The target is a fibrinogen C-terminal domain-containing protein from sea stars (Asteroidea), possibly just one domain of it.

Target sequence: MQVDCSISSTEIQPSVLVDNAWIKRSCQDFAMEGHVVSGIYTIYPTALSHGLQVYCDMETDGGGWIVIQRRQDGSVDFYRDWADYQVGFGDLSGEFWIGNDILRNLTEKGTWQLRVDLEDWDNVAVYADYGQFQVLGDKYKLWVGSYIANSTAGDSLSSHNGKYFTTKDQDNDNGVYNCAEFSKGGWWYDNCYHSNLNGMYMYYQTQGDPASDGIVWSSWKEMLSLKKSSIKIKRLLV

Starting nanobody, numbered sequentially along its chain: QVQLQESGGGLVQAGGSLRLSCAASGSLLENMEVGWYRQAPGKQREFVAISWFELEYEAGSVKGRFTISRDNAKNTVYLQMNSLEPEDTAVYYCNVKFGSDRYWGQGTQVTVSA

Co-folded model of the target and the binder:
Amino acid sequence: MQVDCSISSTEIQPSVLVDNAWIKRSCQDFAMEGHVVSGIYTIYPTALSHGLQVYCDMETDGGGWIVIQRRQDGSVDFYRDWADYQVGFGDLSGEFWIGNDILRNLTEKGTWQLRVDLEDWDNVAVYADYGQFQVLGDKYKLWVGSYIANSTAGDSLSSHNGKYFTTKDQDNDNGVYNCAEFSKGGWWYDNCYHSNLNGMYMYYQTQGDPASDGIVWSSWKEMLSLKKSSIKIKRLLV
Amino acid sequence: QVQLQESGGGLVQAGGSLRLSCAASGSLLENMEVGWYRQAPGKQREFVAISWFELEYEAGSVKGRFTISRDNAKNTVYLQMNSLEPEDTAVYYCNVKFGSDRYWGQGTQVTVSA
Repeated sequence: MQVDCSISSTEIQPSVLVDNAWIKRSCQDFAMEGHVVSGIYTIYPTALSHGLQVYCDMETDGGGWIVIQRRQDGSVDFYRDWADYQVGFGDLSGEFWIGNDILRNLTEKGTWQLRVDLEDWDNVAVYADYGQFQVLGDKYKLWVGSYIANSTAGDSLSSHNGKYFTTKDQDNDNGVYNCAEFSKGGWWYDNCYHSNLNGMYMYYQTQGDPASDGIVWSSWKEMLSLKKSSIKIKRLLV
Repeated sequence: QVQLQESGGGLVQAGGSLRLSCAASGSLLENMEVGWYRQAPGKQREFVAISWFELEYEAGSVKGRFTISRDNAKNTVYLQMNSLEPEDTAVYYCNVKFGSDRYWGQGTQVTVSA
């Protein structure tokens, strides 16, 4: 058969079995083939009709992480409209948000774990791990759970479970005021937050100068704005 | 325009307690970042405590001894200060942040004698 057999289409070739070995659907597929260099890779997730460029972290905790957010130097404005948060913004080689549509599509199926890496202005690094992460629906509802107790940052995200995403021009929180306007970011706000990783970048942050609109992970550094953050996801293999 | 009036300062013996109050007029404190700062003679002003929505934090040097709270019905923020020591002697200022603007009170003196 030119393809075979009878009913099979040209499309279902014997080389389709090789298809799984060549098609990389995630950063994890590259990591399992021995790629150990973090950087920009093209993946082909089944939820999308074409390839997606992502930053793969191949060095942290076994590698294979898709980075969905990074803060490091204030080069990108995160006080953005709903439309910008839907499609994503910034640069994969610097600061960025991957986009809520991409997050919803990537996490639609399977079980995804989430890792947050944080750094303060004393260059101390901590992390938080979550065994469950999903973004659902037209308001990008957060599903997050299974906080891993040996994490060093403490838990500032579980209290946001079940909340909708809010930006300065789309208020989906339960408060009287738009939390994104007060917190200067886009996040799964309630009234308002225990974490605010998409907040304003605060140069020269010092102890004793809290910043309610800064980059905040309250279980670690209270309301002191952080120097670096990255949020990353990896599909849990069971 | 927000105006802030602190009260409750005074002279107290080491180990004692005081409760500072900050009453606001001209705007509601509900949903605003409000806090307490202090400045000892010859020192820079330092952060003491902050309250914003569901967040309440005290500086490490006073954690466990000082507690910030608010009463939105009275439009008032409090600082409960327990186990006071002479190094707590300072002028205590109430502060509110609205947007990018900060409003300060006049301050209330707290003096802790040995």

Every structure and binding effect described here is computed, not measured.

What happens when the nanobody takes E to M at position 54 and L to R at position 55? Both lie in CDR2, with unknown partners because the starting design cannot be placed reliably on the target. The predicted effect is negative. The variant's placement is also uncertain, so no contact explains the result.

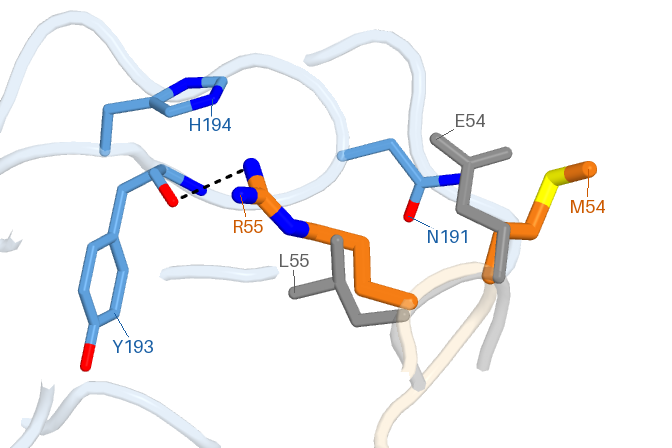
E to M at position 54 and L to R at position 55 near target N191, Y193 and H194, with the old binder overlaid on the new pose (old side chains gray, new orange, target blue). In every panel, a dashed line is a polar contact in that particular model; only those that persist from model to model count as bonds in the text.

How do I to L at position 50 and W to R at position 52 fare? These CDR2 residues also lack known partners. The pair is expected to reduce affinity, and no dependable structure shows why.

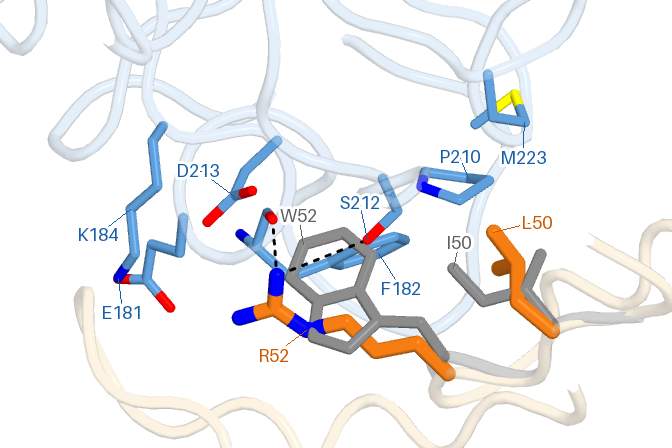
I to L at position 50 and W to R at position 52 near target F182, P210 and D213, with the old binder overlaid on the new pose.

What about E to Q at position 33, in CDR1, with F to D at position 53? Binding is predicted to suffer. Trading an aromatic ring for a charge could be costly, but the pose remains unresolved and either replacement could be responsible.

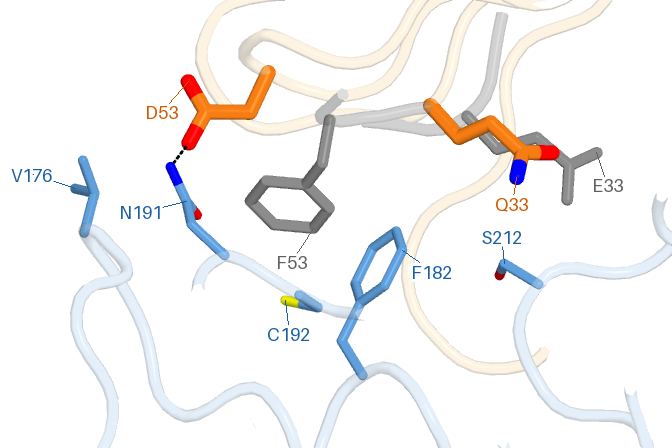
E to Q at position 33 and F to D at position 53, with target F182, N191 and S212.

What follows from E to R at position 33 and W to F at position 52? One reverses a charge and the other shrinks a ring. Together they are predicted to impair binding, again without trustworthy contacts to interpret.

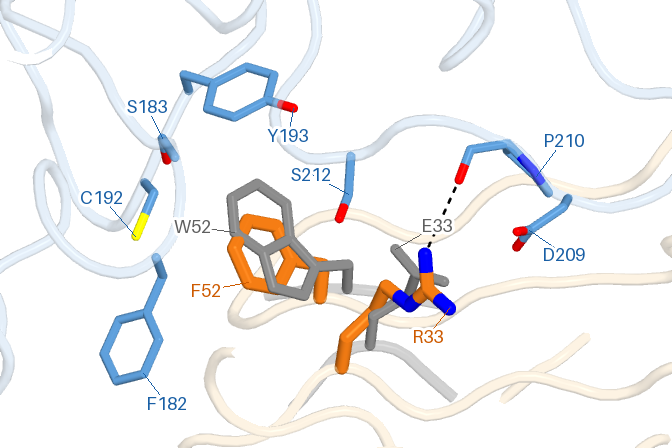
E to R at position 33 and W to F at position 52, with target F182, Y193 and S212.

How does the design respond to E to A at position 33 and E to S at position 54? Removing these two negative charges has a negative predicted effect. Placement is still uncertain, and the starting design remains the incumbent, the best so far.

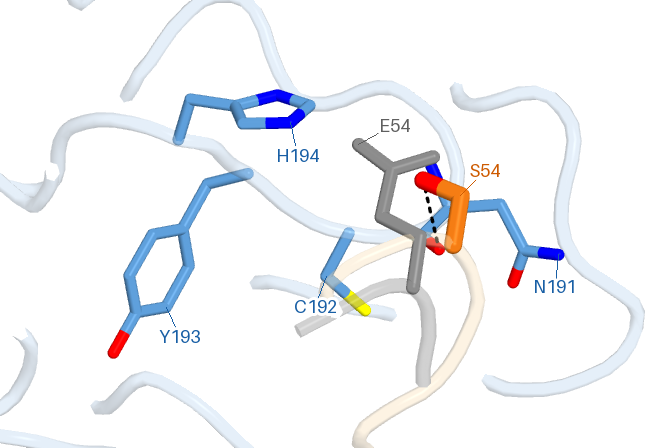
E to S at position 54, with target N191, Y193 and H194.

What does L to I at position 55 do? The side chain keeps its size and hydrophobicity but branches differently. Predicted binding is about the same, no clear pose emerges, and the incumbent stays.

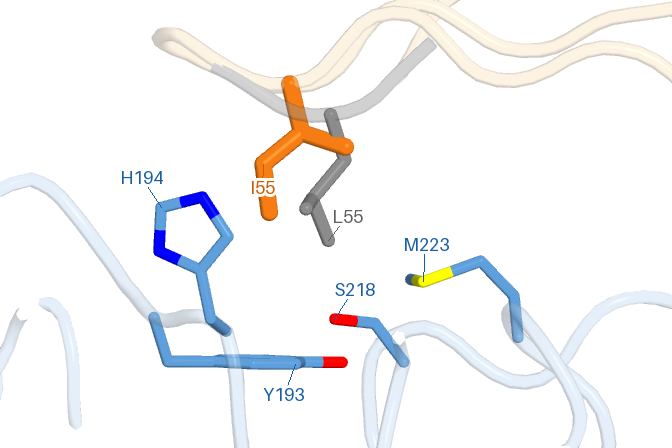
L to I at position 55, with target Y193, S218 and M223.

And W to F at position 52 alone? The binder's W52 has no contacts that can be assigned. The replacement is predicted to improve binding, and this design becomes the incumbent. A credible pose now appears, with F52 nestled against target F182, Y193, S212 and M223. The smaller ring probably fits this largely hydrophobic patch better than tryptophan. The earlier pairing differs only by R33, which points to that arginine as its liability.

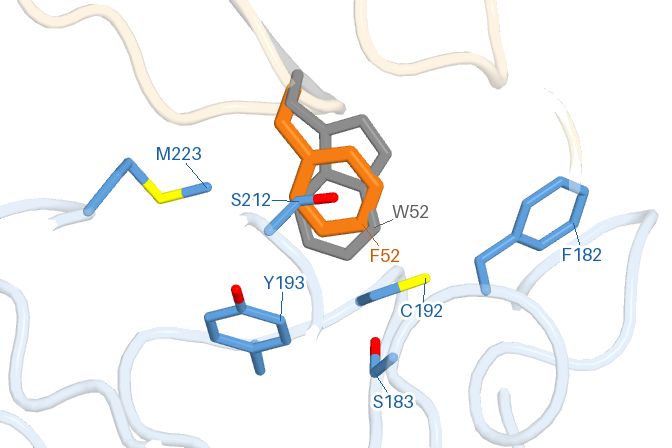
W to F at position 52, with target F182, Y193, S212 and M223.

What comes of N to Y at position 31 with F to L at position 52? In the incumbent, N31 of CDR1 rests on target Y177, while F52 fills the patch around target F182 and Y193. The predicted effect is strongly negative, and the pose becomes unreliable. The patch may need a flat ring, or tyrosine may crowd position 31; this round cannot separate the two.

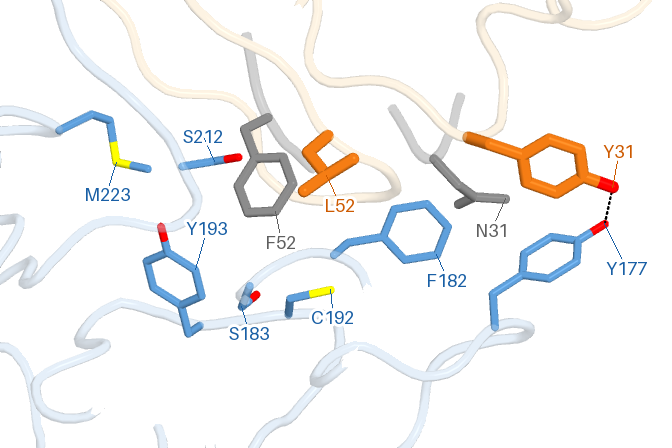
N to Y at position 31 and F to L at position 52, with target Y177, F182 and Y193.

How does L to T at position 55 compare? The leucine lies against target Y193, S218 and M223. Threonine is expected to reduce affinity. It hydrogen-bonds to the backbone of target Y193, and the pose shifts. Binder N31 and E54 gain hydrogen bonds to target Y177 and N191, and binder Y37 meets target P210, but the salt bridge from binder K63 to target E222 breaks. The new contacts apparently do not repay the loss of that bridge and of leucine's packing.

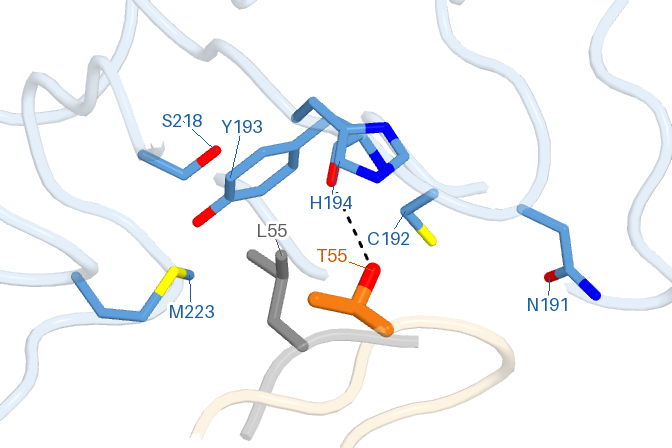
L to T at position 55, with target Y193, S218 and M223.

What about L to W at position 55? This offers a much larger side chain to the same three target residues. It is predicted to impair binding severely. The binder can no longer be placed with confidence, possibly because the double ring does not fit leucine's space.

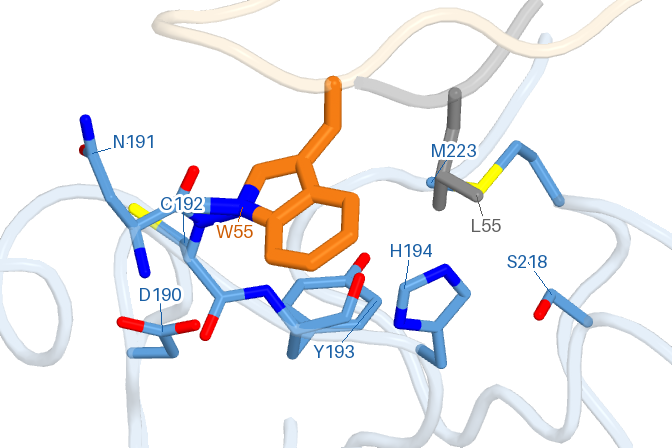
L to W at position 55, with target Y193, H194 and M223.

Where do L to Y at position 55 and G to Q at position 99 lead? L55 contacts target Y193, S218 and M223, while G99 in CDR3 only grazes target F182 and K184. The predicted effect is negative. In a shifted pose, Y55 lies along target N191 through H194 and hydrogen-bonds to the Y193 backbone, while Q99 finds no lasting partner. Binder R45 pairs with target D209 and binder Y57 takes over target S218 and M223, but the K63 bridge to target E222 is lost. Tyrosine may be too bulky for leucine's place, though its effect is not isolated.

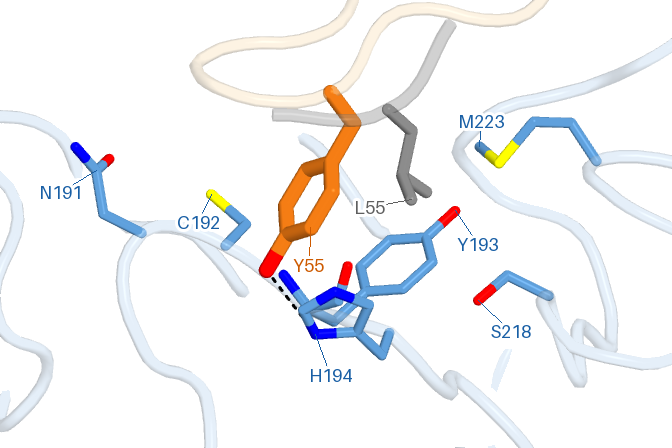
L to Y at position 55, with target N191, C192, Y193 and H194.

What results from F to E at position 53 and K to Y at position 97? F53 leans on target N191 and C192, and K97 in CDR3 forms a salt bridge with target D213. Expected affinity falls sharply, and no reliable pose remains. Giving up both ring packing and a charge pair is the likely cause, in unknown shares.

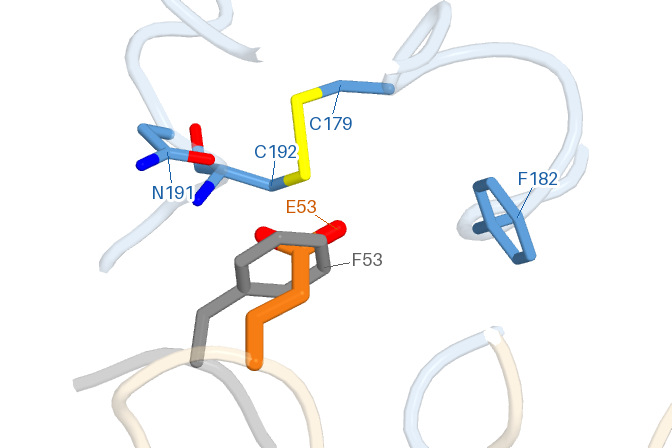
F to E at position 53, with target F182, N191 and C192.

How do E to T at position 56 and Y to S at position 57 fare? In CDR2, E56 has no consistent partner, while Y57 sits against target E222 and L224. The pair is expected to enhance affinity greatly, and both replacements join the incumbent. T56 merely brushes target E222 and M223. S57 fits against target P210 and E222 and hydrogen-bonds to E222 and the M223 backbone. Binder F47, I50 and F52 also gain contact with target D209, A211 and C192, respectively. The small serine may let the surfaces close together, and removing an acid near target E222 may help too.

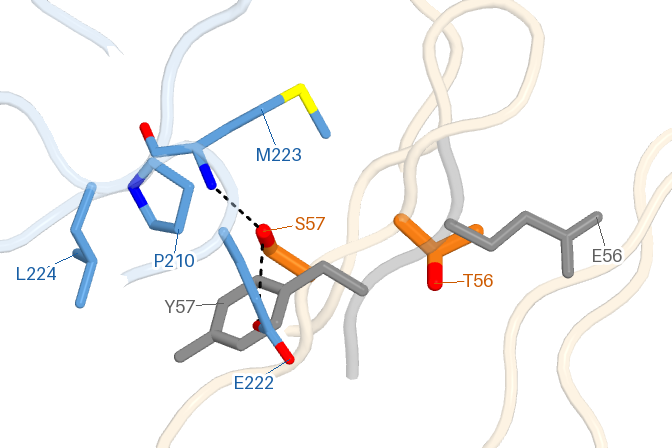
E to T at position 56 and Y to S at position 57, with target P210, E222, M223 and L224.

What does T to H at position 56 do? The threonine only skims target E222 and M223. The predicted effect is neutral, so T56 stays. Histidine makes the same glancing contact, suggesting that neither residue contributes much directly.

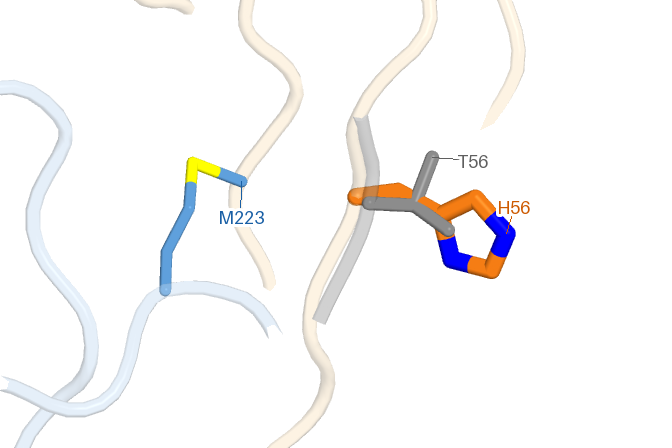
T to H at position 56, with target M223.

And F to R at position 98? This CDR3 ring rests on target Y177 and F182. Predicted binding hardly changes, and the incumbent keeps F98. Arginine holds no stable contact, so the ring's packing seems dispensable: a visible contact need not be an important one.

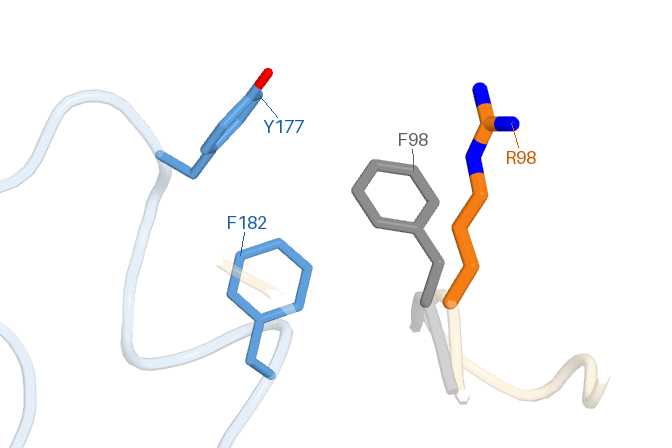
F to R at position 98, with target Y177 and F182.

What happens with L to A at position 55? The leucine still spans target Y193, S218 and M223. Shortening it is predicted to impair binding greatly. Alanine reaches only M223, binder E54 loses its hydrogen bond to target H194, and binder S57 loses both its contact with target P210 and its bond to the M223 backbone. Leucine probably braces the surrounding loop as well as filling space.

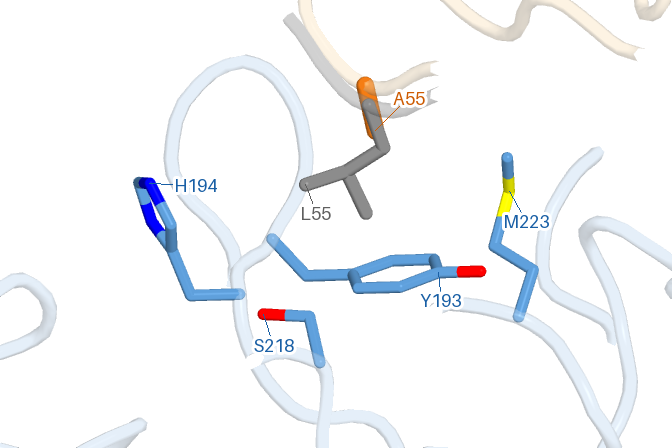
L to A at position 55, with target Y193, H194, S218 and M223.

What follows from N to P at position 31 and E to H at position 54? N31 touches target Y177, and E54 hydrogen-bonds to target H194. The predicted effect is positive, and both replacements are carried forward. P31 lies against target Y177 and F182. H54 keeps the bond to H194, packs against that residue and adds a hydrogen bond to the target's Y193 backbone. Binder E30 gains packing and a hydrogen bond with target Y177, although F52 loses target M223 and binder E33 comes close to the like-charged target D213. Both new rings plausibly suit their aromatic neighbours, but neither can be credited alone.

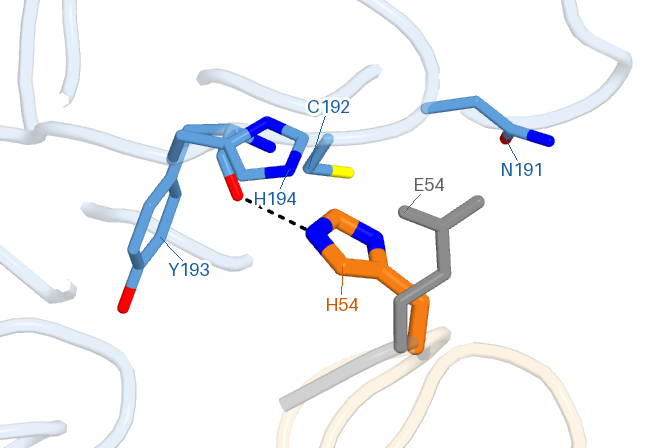
E to H at position 54, with target N191, C192, Y193 and H194.

This incumbent is the best design overall, predicted to bind far better than the start and modelled with a confident interface. It carries the new residues P31, F52, H54, T56 and S57.

Final sequence: QVQLQESGGGLVQAGGSLRLSCAASGSLLEPMEVGWYRQAPGKQREFVAISFFHLTSEAGSVKGRFTISRDNAKNTVYLQMNSLEPEDTAVYYCNVKFGSDRYWGQGTQVTVSA

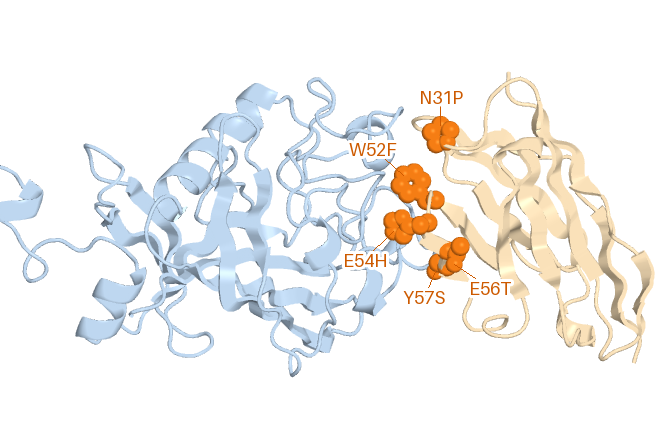
The whole final complex, with the target pale blue, the binder pale orange and side chains that differ from the start as orange spheres.

What, then, does this target want from a binder? The predictions favor a hydrophobic CDR2 core of closely matched size: F52 against target F182, C192, Y193 and S212, F53 against target Y177, N191 and C192, and a medium aliphatic side chain, L55, against target Y193 and M223. Binder F47 and I50 extend this packing around target P210.

Around the core, they favor a compact P31 on target Y177 and F182, a hydrogen-bonding ring, H54, at target H194, and a small polar S57 at target E222, though each arrives as half of a pair. Binder K63 and K97 supply positive charges for target E222 and D213. Positions 56 and 98 each tolerate the one lone replacement tried.

The predictions argue against tryptophan at position 52, small or bulky aromatic residues at 55, and arginine at 33, where glutamate hydrogen-bonds to target S212 despite the nearby D213. They also disfavor giving up F53 and K97 together, or trading core packing for extra hydrogen bonds.